# Side-chain swaps in a minibinder against a Rhabditida PX domain-containing protein

The target was a PX domain-containing protein from Rhabditida.

Target sequence: MALLKMDDMMPHLERNSIISIPSYRTNEAANYACYKIQINLDSYTWTVERRYSEFVAFDVKRFPDRKKSFLPPKKYVRNMDPEFLTERRLELEKYIRTVMELELWLQKKNLNSQLPKLLARFLDFHQYVSSFTLTLSIHLFMEYEMLIKELKLIE

Starting minibinder: SEEEQEEEDEEHLEELQEAYQELLQKLKNGEISAEEFFEEFGEEFEKYKSKITSPDVLLEMMAMMGLFLFLVKILLKNNNGFFRKSSKQ

Predicted starting complex, target first:
């Protein structure tokens, strides 16, 4: 059996911890957990919190052929146990790293996909734009912050 | 209508993605440098941003821009033959 290596050109993400889920927090009153996803590149770091149902929503759109999905399955009982939540955090970390590696592979193959739009929204990649100063102005960053405030007020 | 306007705005996102793919191919082939890629893609971004009126679509465009910049930066850092080398030193 050949050892499966995603790609010699792809292992960078896992080795450098470019994307990780270092922790979770719980809302006991509402009976759910939020996983803190951390993304790092070039000394710039941002975080986004996502609950399991949000991973499911992303996964269903990203893998319409459900046989190709590798998202850890939903657990209906004892899904707030600390041991389970710790295991789930590690599984979701591996999941999101693998999704990002797949996108990198698709870019190397020059293959179009729906993934850029879905992944970009799921991981709040608008935050990375502010770290890139070449052609983007302070106006773009300020417009973004105003838009986020407006969206939060709509709730 | 708002739904009709959002569909027009969504078409601009597709056009931005197409521009990205074309520029990425030129970067891969060594036809442009990394500096030229980021400058030209920034210009494409500004072009389509000026046409978008929906705040939700604008947020999506910003996110796509962020992801594309992130991916290209990773590929450039890990380039062991993925991009053709420029003749520049």

Nothing was measured in a lab: the structures and the effects called here were all computed predictions.

## Lys28Gln + Leu59Glu

Lys28Gln + Leu59Glu was evaluated against the starting design, the first reference, and the call on predicted binding was unfavorable. Binder Leu59, on helix 3, had packed against target His126, whereas glutamate found no lasting partner. On helix 1, Gln28 lost lysine's hydrogen bond to the target's Lys108 backbone, and the binder shifted. Both swaps were dropped.

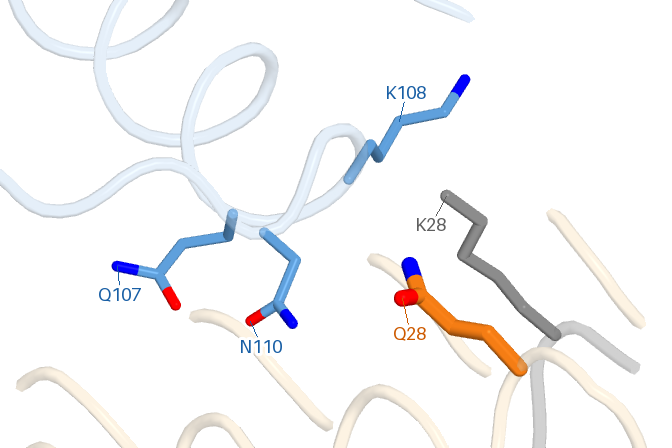
Lys28Gln near target Gln107, Lys108 and Asn110, with the old side chain gray, the new one orange and target residues blue. Dashes in these pictures mark polar contacts in a single prediction; the text counts only contacts that most of the models share.

## Met62Glu + Phe68Tyr + Asn78Tyr

Compared with the reference, this mutant was predicted to enhance affinity, and it became the new reference. All three swaps lay on helix 3. Glu62 kept target His126 but let go of Val129, Tyr68 rested on target Pro116 as phenylalanine had, and Tyr78 grazed target Asn16 and Ile18, which asparagine had not steadily reached. These modest changes did not reveal which swap helped.

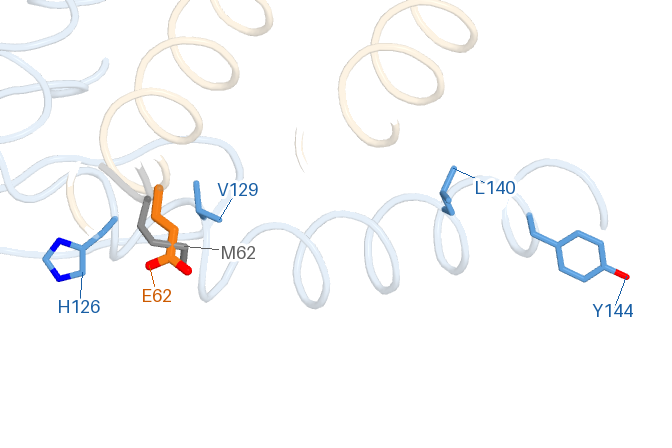
Met62Glu beside target His126 and Val129.

## Leu67Phe + Tyr78Phe

On this prediction, Leu67Phe + Tyr78Phe would make binding about the same, so the reference stayed. Phe67 occupied much the same hydrophobic site as leucine, against target Met100, Pro116, Ala120 and Phe125, trading Leu119 for Leu115. Phe78 packed on target Pro11 and Ile18, although helix 1 lost its hydrogen bonds to target Gln107 and Asn110.

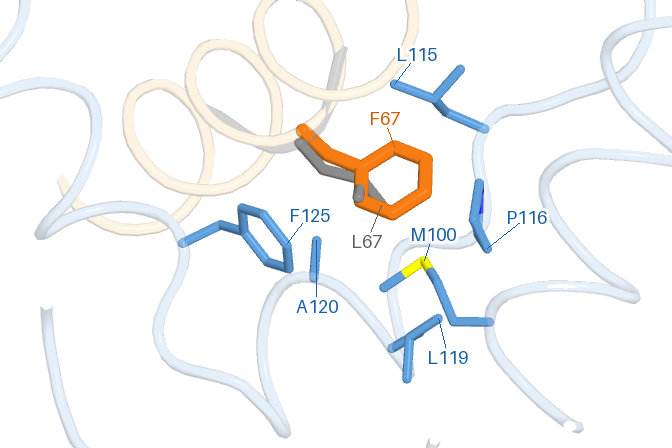
Leu67Phe among target Met100, Leu115, Pro116, Leu119, Ala120 and Phe125.

## Glu62Trp + Phe82Trp

The predicted effect of Glu62Trp + Phe82Trp was neutral, and neither was kept. Trp62 left target His126 for Val129, Leu140, Tyr144 and Leu147. In the binder's tail, Trp82 retained the packing on target Lys108 and added a hydrogen bond to its backbone. The extra contacts brought no clear gain.

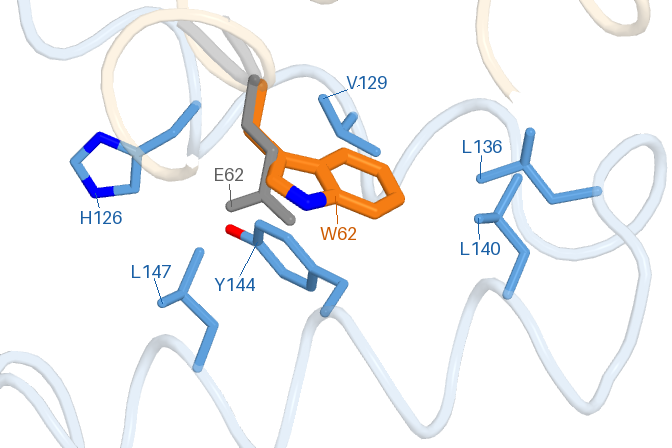
Glu62Trp near target His126, Val129, Leu140, Tyr144 and Leu147, with the old binder laid onto the new pose.

## Phe45Tyr + Glu60Asp

Phe45Tyr + Glu60Asp was predicted to improve affinity over the reference, and replaced it. On helix 3, Glu60 had been packing against target Arg121; the shorter Asp60 formed salt bridges with both Lys117 and Arg121. Binder Glu10 also paired with Lys117, while Tyr45 on helix 2 eased away from target Val129. Better charge pairing was a plausible cause, though neither swap was tested alone.

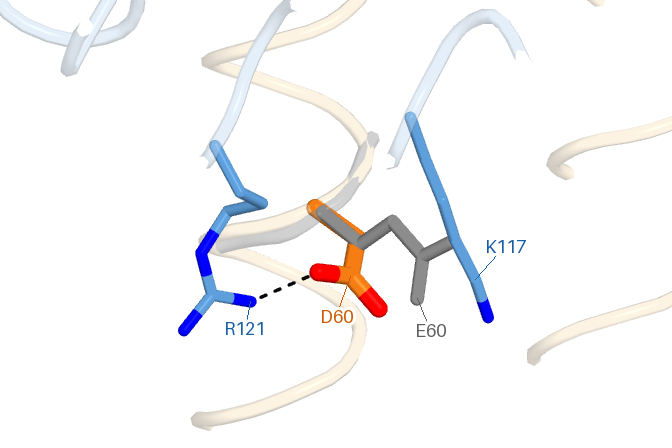
Glu60Asp beside target Lys117 and Arg121.

## Glu35Arg + Asp60Ile

Glu35Arg + Asp60Ile would make binding much weaker, by this prediction, and was discarded. Arg35 on helix 2 removed a like-charge approach to target Glu143 but gained no partner. Ile60 still touched target Lys117 and Arg121 but could not pair with their charges, and the binder shifted and lost its Glu10 salt bridge too. A nonpolar side chain probably suited this basic patch poorly.

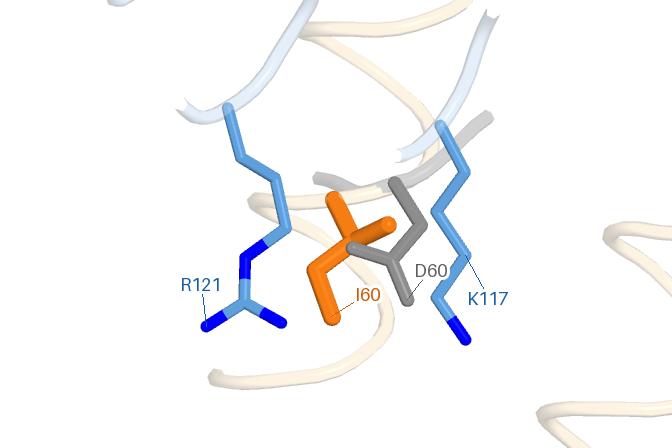
Asp60Ile beside target Lys117 and Arg121.

## Lys28Gln + Asn79Asp

For Lys28Gln + Asn79Asp, the call on predicted binding was neutral, leaving the reference unchanged. Gln28 hydrogen-bonded to the target's Lys108 backbone and to Asn110, which binder Gln25 released. Just past helix 3, Asp79 exchanged asparagine's contact with target Met10 for a salt bridge to Lys108. Glutamine being tolerated here pointed toward Leu59Glu as the earlier problem.

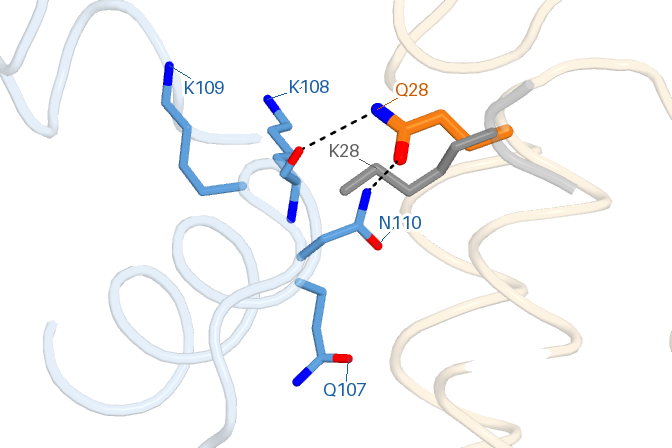
Lys28Gln near target Gln107, Lys108, Lys109 and Asn110.

## Leu58Lys + Asn80Pro

This pair was predicted to reduce affinity sharply and was rejected. Neither binder Leu58 in helix 3 nor Asn80 in the tail had held a steady target contact, yet the mutant could not be placed reliably. Lost contacts offered no explanation; the new charge or the proline may have disturbed the binder's own structure.

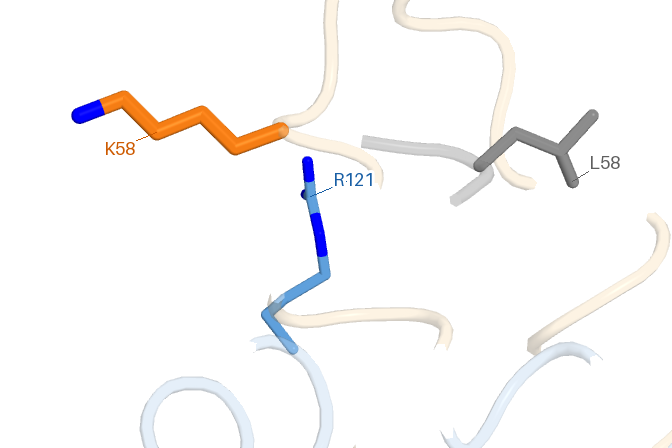
Leu58Lys near target Arg121, with the mutant laid onto the earlier design's pose.

## Gln17Glu + Glu18Lys + Met65Phe

By the prediction, these swaps would make binding weaker, so they were dropped. On helix 1, Glu17 lost glutamine's hydrogen bond to the target's Ser113 backbone, perhaps because a carboxylate cannot donate one. Position 18 stayed out of contact, and Phe65 on helix 3 met target Val129 as methionine had.

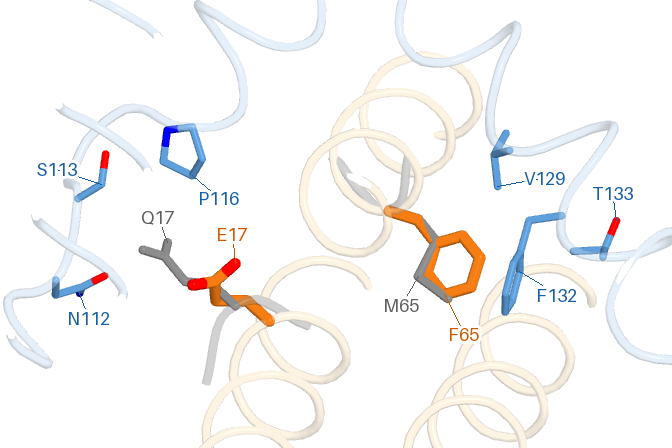
Met65Phe and Gln17Glu with target Ser113, Pro116, Val129 and Phe132.

## Glu11Lys + Asn79Asp + Ser86Asn

The predicted call for this mutant was neutral, and the reference stood. Binder positions 11 and 86 had no regular target contact before or after. Asp79 again traded target Met10 for a salt bridge with Lys108, and again no net benefit appeared.

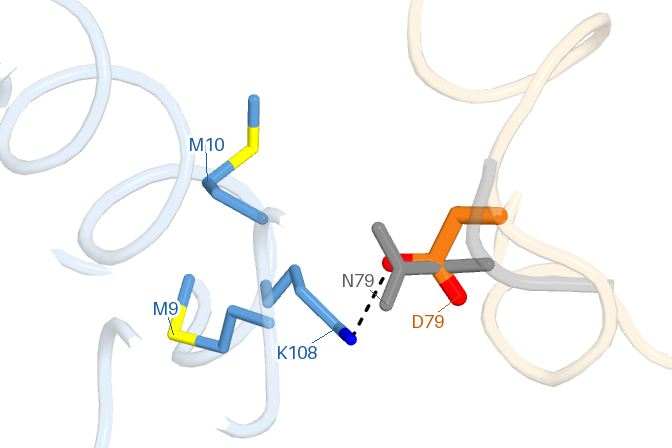
Asn79Asp near target Met9, Met10 and Lys108.

## Phe70Tyr + Tyr78Asn

Relative to the reference, Phe70Tyr + Tyr78Asn was predicted to lower affinity and was not kept. Phe70 on helix 3 had filled a pocket of target Ile18, Ile39, Leu41, Trp46, Met100, Phe125 and Tyr128. Tyrosine lost Ile39, Trp46 and Tyr128 as the binder moved, suggesting that its hydroxyl fitted badly in this nonpolar site. Asn78 also gave up tyrosine's packing on target Pro11, Asn16 and Ile18, so either swap could have contributed.

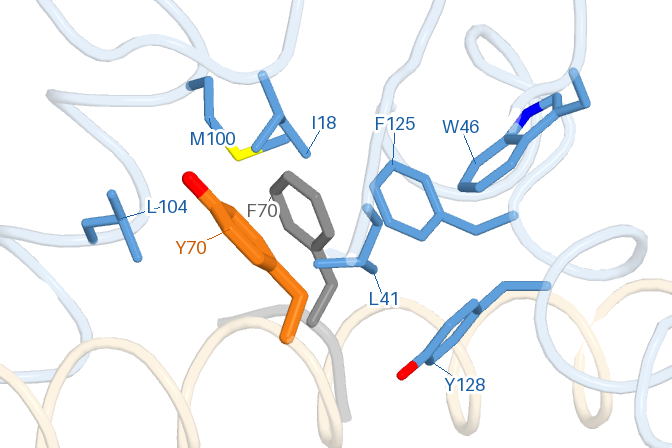
Phe70Tyr among target Ile18, Leu41, Trp46, Met100, Phe125 and Tyr128.

## Lys28Asn + Phe70Leu

On this prediction, Lys28Asn + Phe70Leu would make binding far weaker, and both were discarded. Leu70 retained only target Ile18, Leu41 and Phe125, probably being too small to fill the pocket. Asn28 bonded to target Asn110 instead of the Gln107 and Lys108 backbone, and the pose changed.

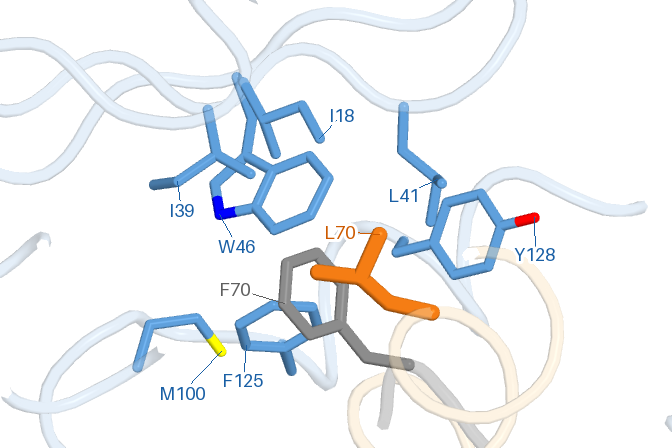
Phe70Leu among target Ile18, Ile39, Leu41, Trp46, Met100, Phe125 and Tyr128.

## Leu13Asp + Asn79Pro

Leu13Asp + Asn79Pro drew a strongly unfavorable call on predicted binding and was rejected. Leu13 on helix 1 had only brushed target Lys117; aspartate formed a salt bridge there, but binder Glu10 lost its own. Pro79 left target Met10, and the binder shifted. Since aspartate had been tolerated at 79, proline's backbone restriction was a likelier culprit than that lost contact, though Asp13 remained a suspect.

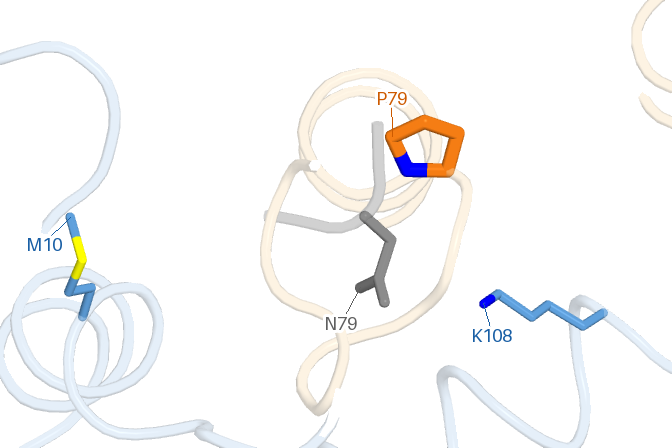
Asn79Pro near target Met10 and Lys108.

## Leu67Lys + Leu75Ile

These swaps were predicted to cut affinity severely and were not carried forward. No trustworthy bound arrangement emerged. Binder Leu67 had sat in the target's hydrophobic site around Met100 and Phe125, where burying a charge would probably be costly. Leu75, further along helix 3, had packed on target Leu104 and Lys108, and isoleucine's share of the damage was unknown.

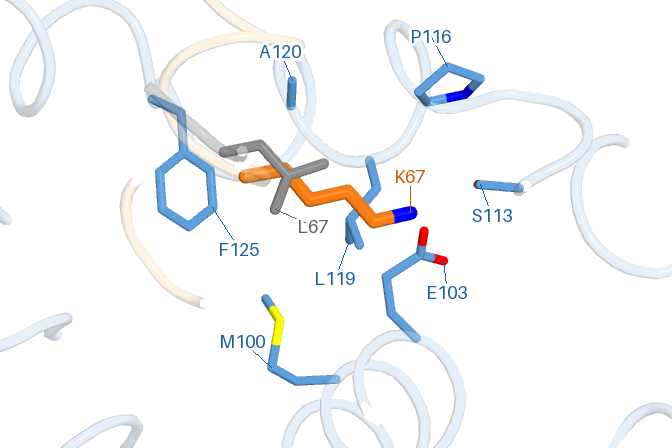
Leu67Lys near target Met100, Pro116, Leu119, Ala120 and Phe125, with the mutant laid onto the earlier design's pose.

## Glu62Gly + Ala63Pro + Tyr68Ala

The prediction was that this mutant would bind more weakly, so the reference stayed. Gly62 only skimmed target His126, where glutamate had packed, and Ala68 touched target Leu115 instead of Pro116. Pro63 kept alanine's contacts with target Ala120 and Arg121 and added His126. Adjacent glycine and proline may also have destabilized helix 3.

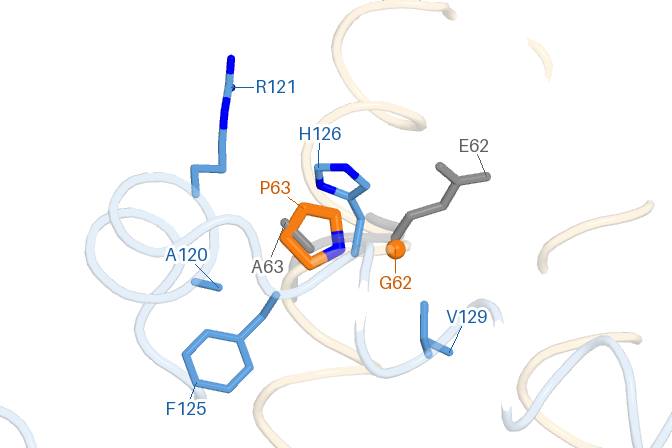
Ala63Pro and Glu62Gly near target Ala120, Arg121, Phe125, His126 and Val129.

## Phe41Leu + Ala63Gln

Phe41Leu + Ala63Gln was called unfavorable for predicted binding and was dropped. Position 41 on helix 2 had no steady target contact either way. Gln63 gained hydrogen bonds to target Asp124 and the Phe125 and His126 backbone, but left Arg121 as the binder moved and Glu10's salt bridge broke. The longer side chain may have crowded a spot that alanine fitted closely.

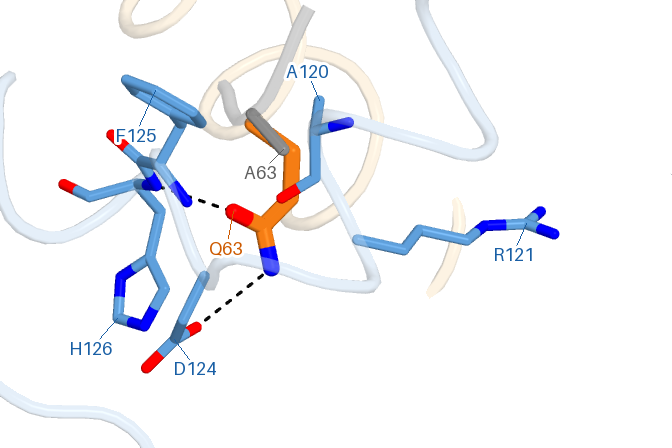
Ala63Gln among target Ala120, Arg121, Asp124, Phe125 and His126.

## Asp60Ser + Lys77Tyr

Compared with the reference, Asp60Ser + Lys77Tyr was predicted to preserve affinity, and it was not adopted. Ser60 gave up both salt bridges but hydrogen-bonded to target Arg121, which also paired with binder Asp56. That compensation may explain why serine fared better than isoleucine. Tyr77, late in helix 3, lost lysine's salt bridge to target Asp42 without an evident net cost.

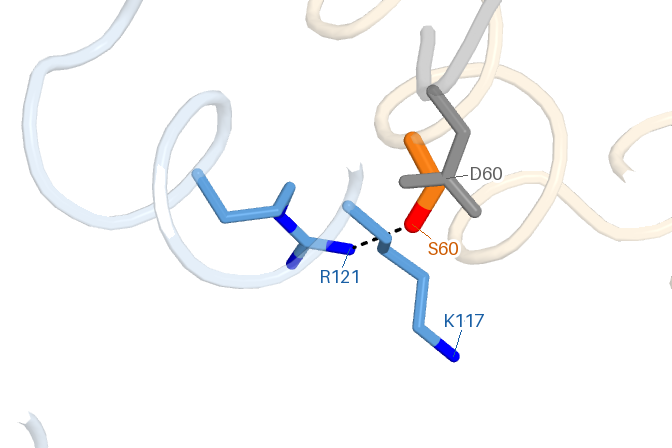
Asp60Ser beside target Lys117 and Arg121.

## Gln25Ser + Leu67Val + Leu71Tyr

On this prediction, the three swaps would make binding much weaker, and none was kept. Val67 held target Ala120 and Phe125 but lost Met100, Pro116 and Leu119, apparently underfilling a site that had accepted leucine and phenylalanine. Ser25 lost the hydrogen bond to target Asn110. Tyr71 kept leucine's contacts with target Glu103, Leu104 and Gln107 and added Leu119, though its own effect was not isolated.

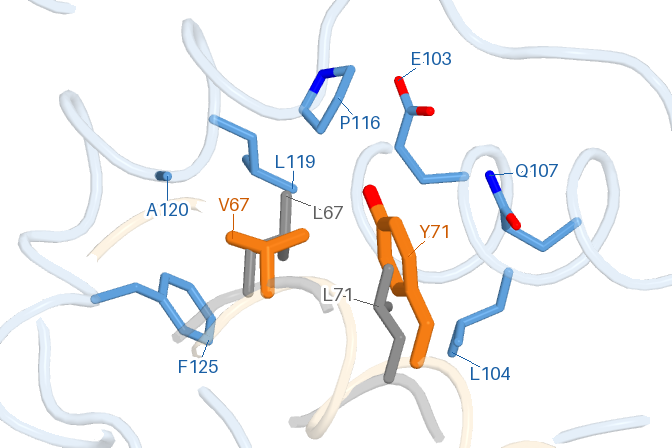
Leu71Tyr and Leu67Val among target Glu103, Leu104, Gln107, Pro116, Leu119, Ala120 and Phe125.

## The overall best design

The best design carried Phe45Tyr + Glu60Asp + Met62Glu + Phe68Tyr + Asn78Tyr. It was predicted to bind far better than the start, with a confidently modelled interface.

Final minibinder: SEEEQEEEDEEHLEELQEAYQELLQKLKNGEISAEEFFEEFGEEYEKYKSKITSPDVLLDMEAMMGLYLFLVKILLKYNNGFFRKSSKQ

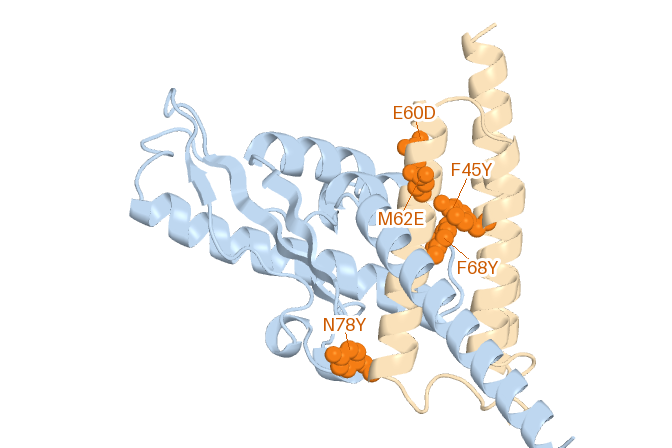
The final complex, with the target pale blue, the binder pale orange and the side chains that differ from the start as orange spheres.

## What this target wants from a binder

Binder helix 3 carried most of the modelled interface. Although swaps were always tested in groups, the predictions favored phenylalanine at 70, in the target pocket around Trp46 and Phe125, and a large hydrophobic residue, leucine or phenylalanine, at 67. Binder Leu71, Ile74 and Leu75 extended that nonpolar face over target Leu104.

Around this core, the predictions favored aspartate at binder position 60 facing target Lys117 and Arg121, with serine tolerated. They also leaned toward leucine at 59, a small alanine at 63, an aromatic ring at 78 and a hydrogen-bond donor at 17. Binder positions 62, 77 and 82 appeared more forgiving.

They disfavored mutants that shrank or added polarity to binder positions 67 and 70, placed isoleucine against the target's basic patch, or put proline within or just after helix 3. Extra salt bridges and aromatic bulk at the rim brought no dependable predicted gain.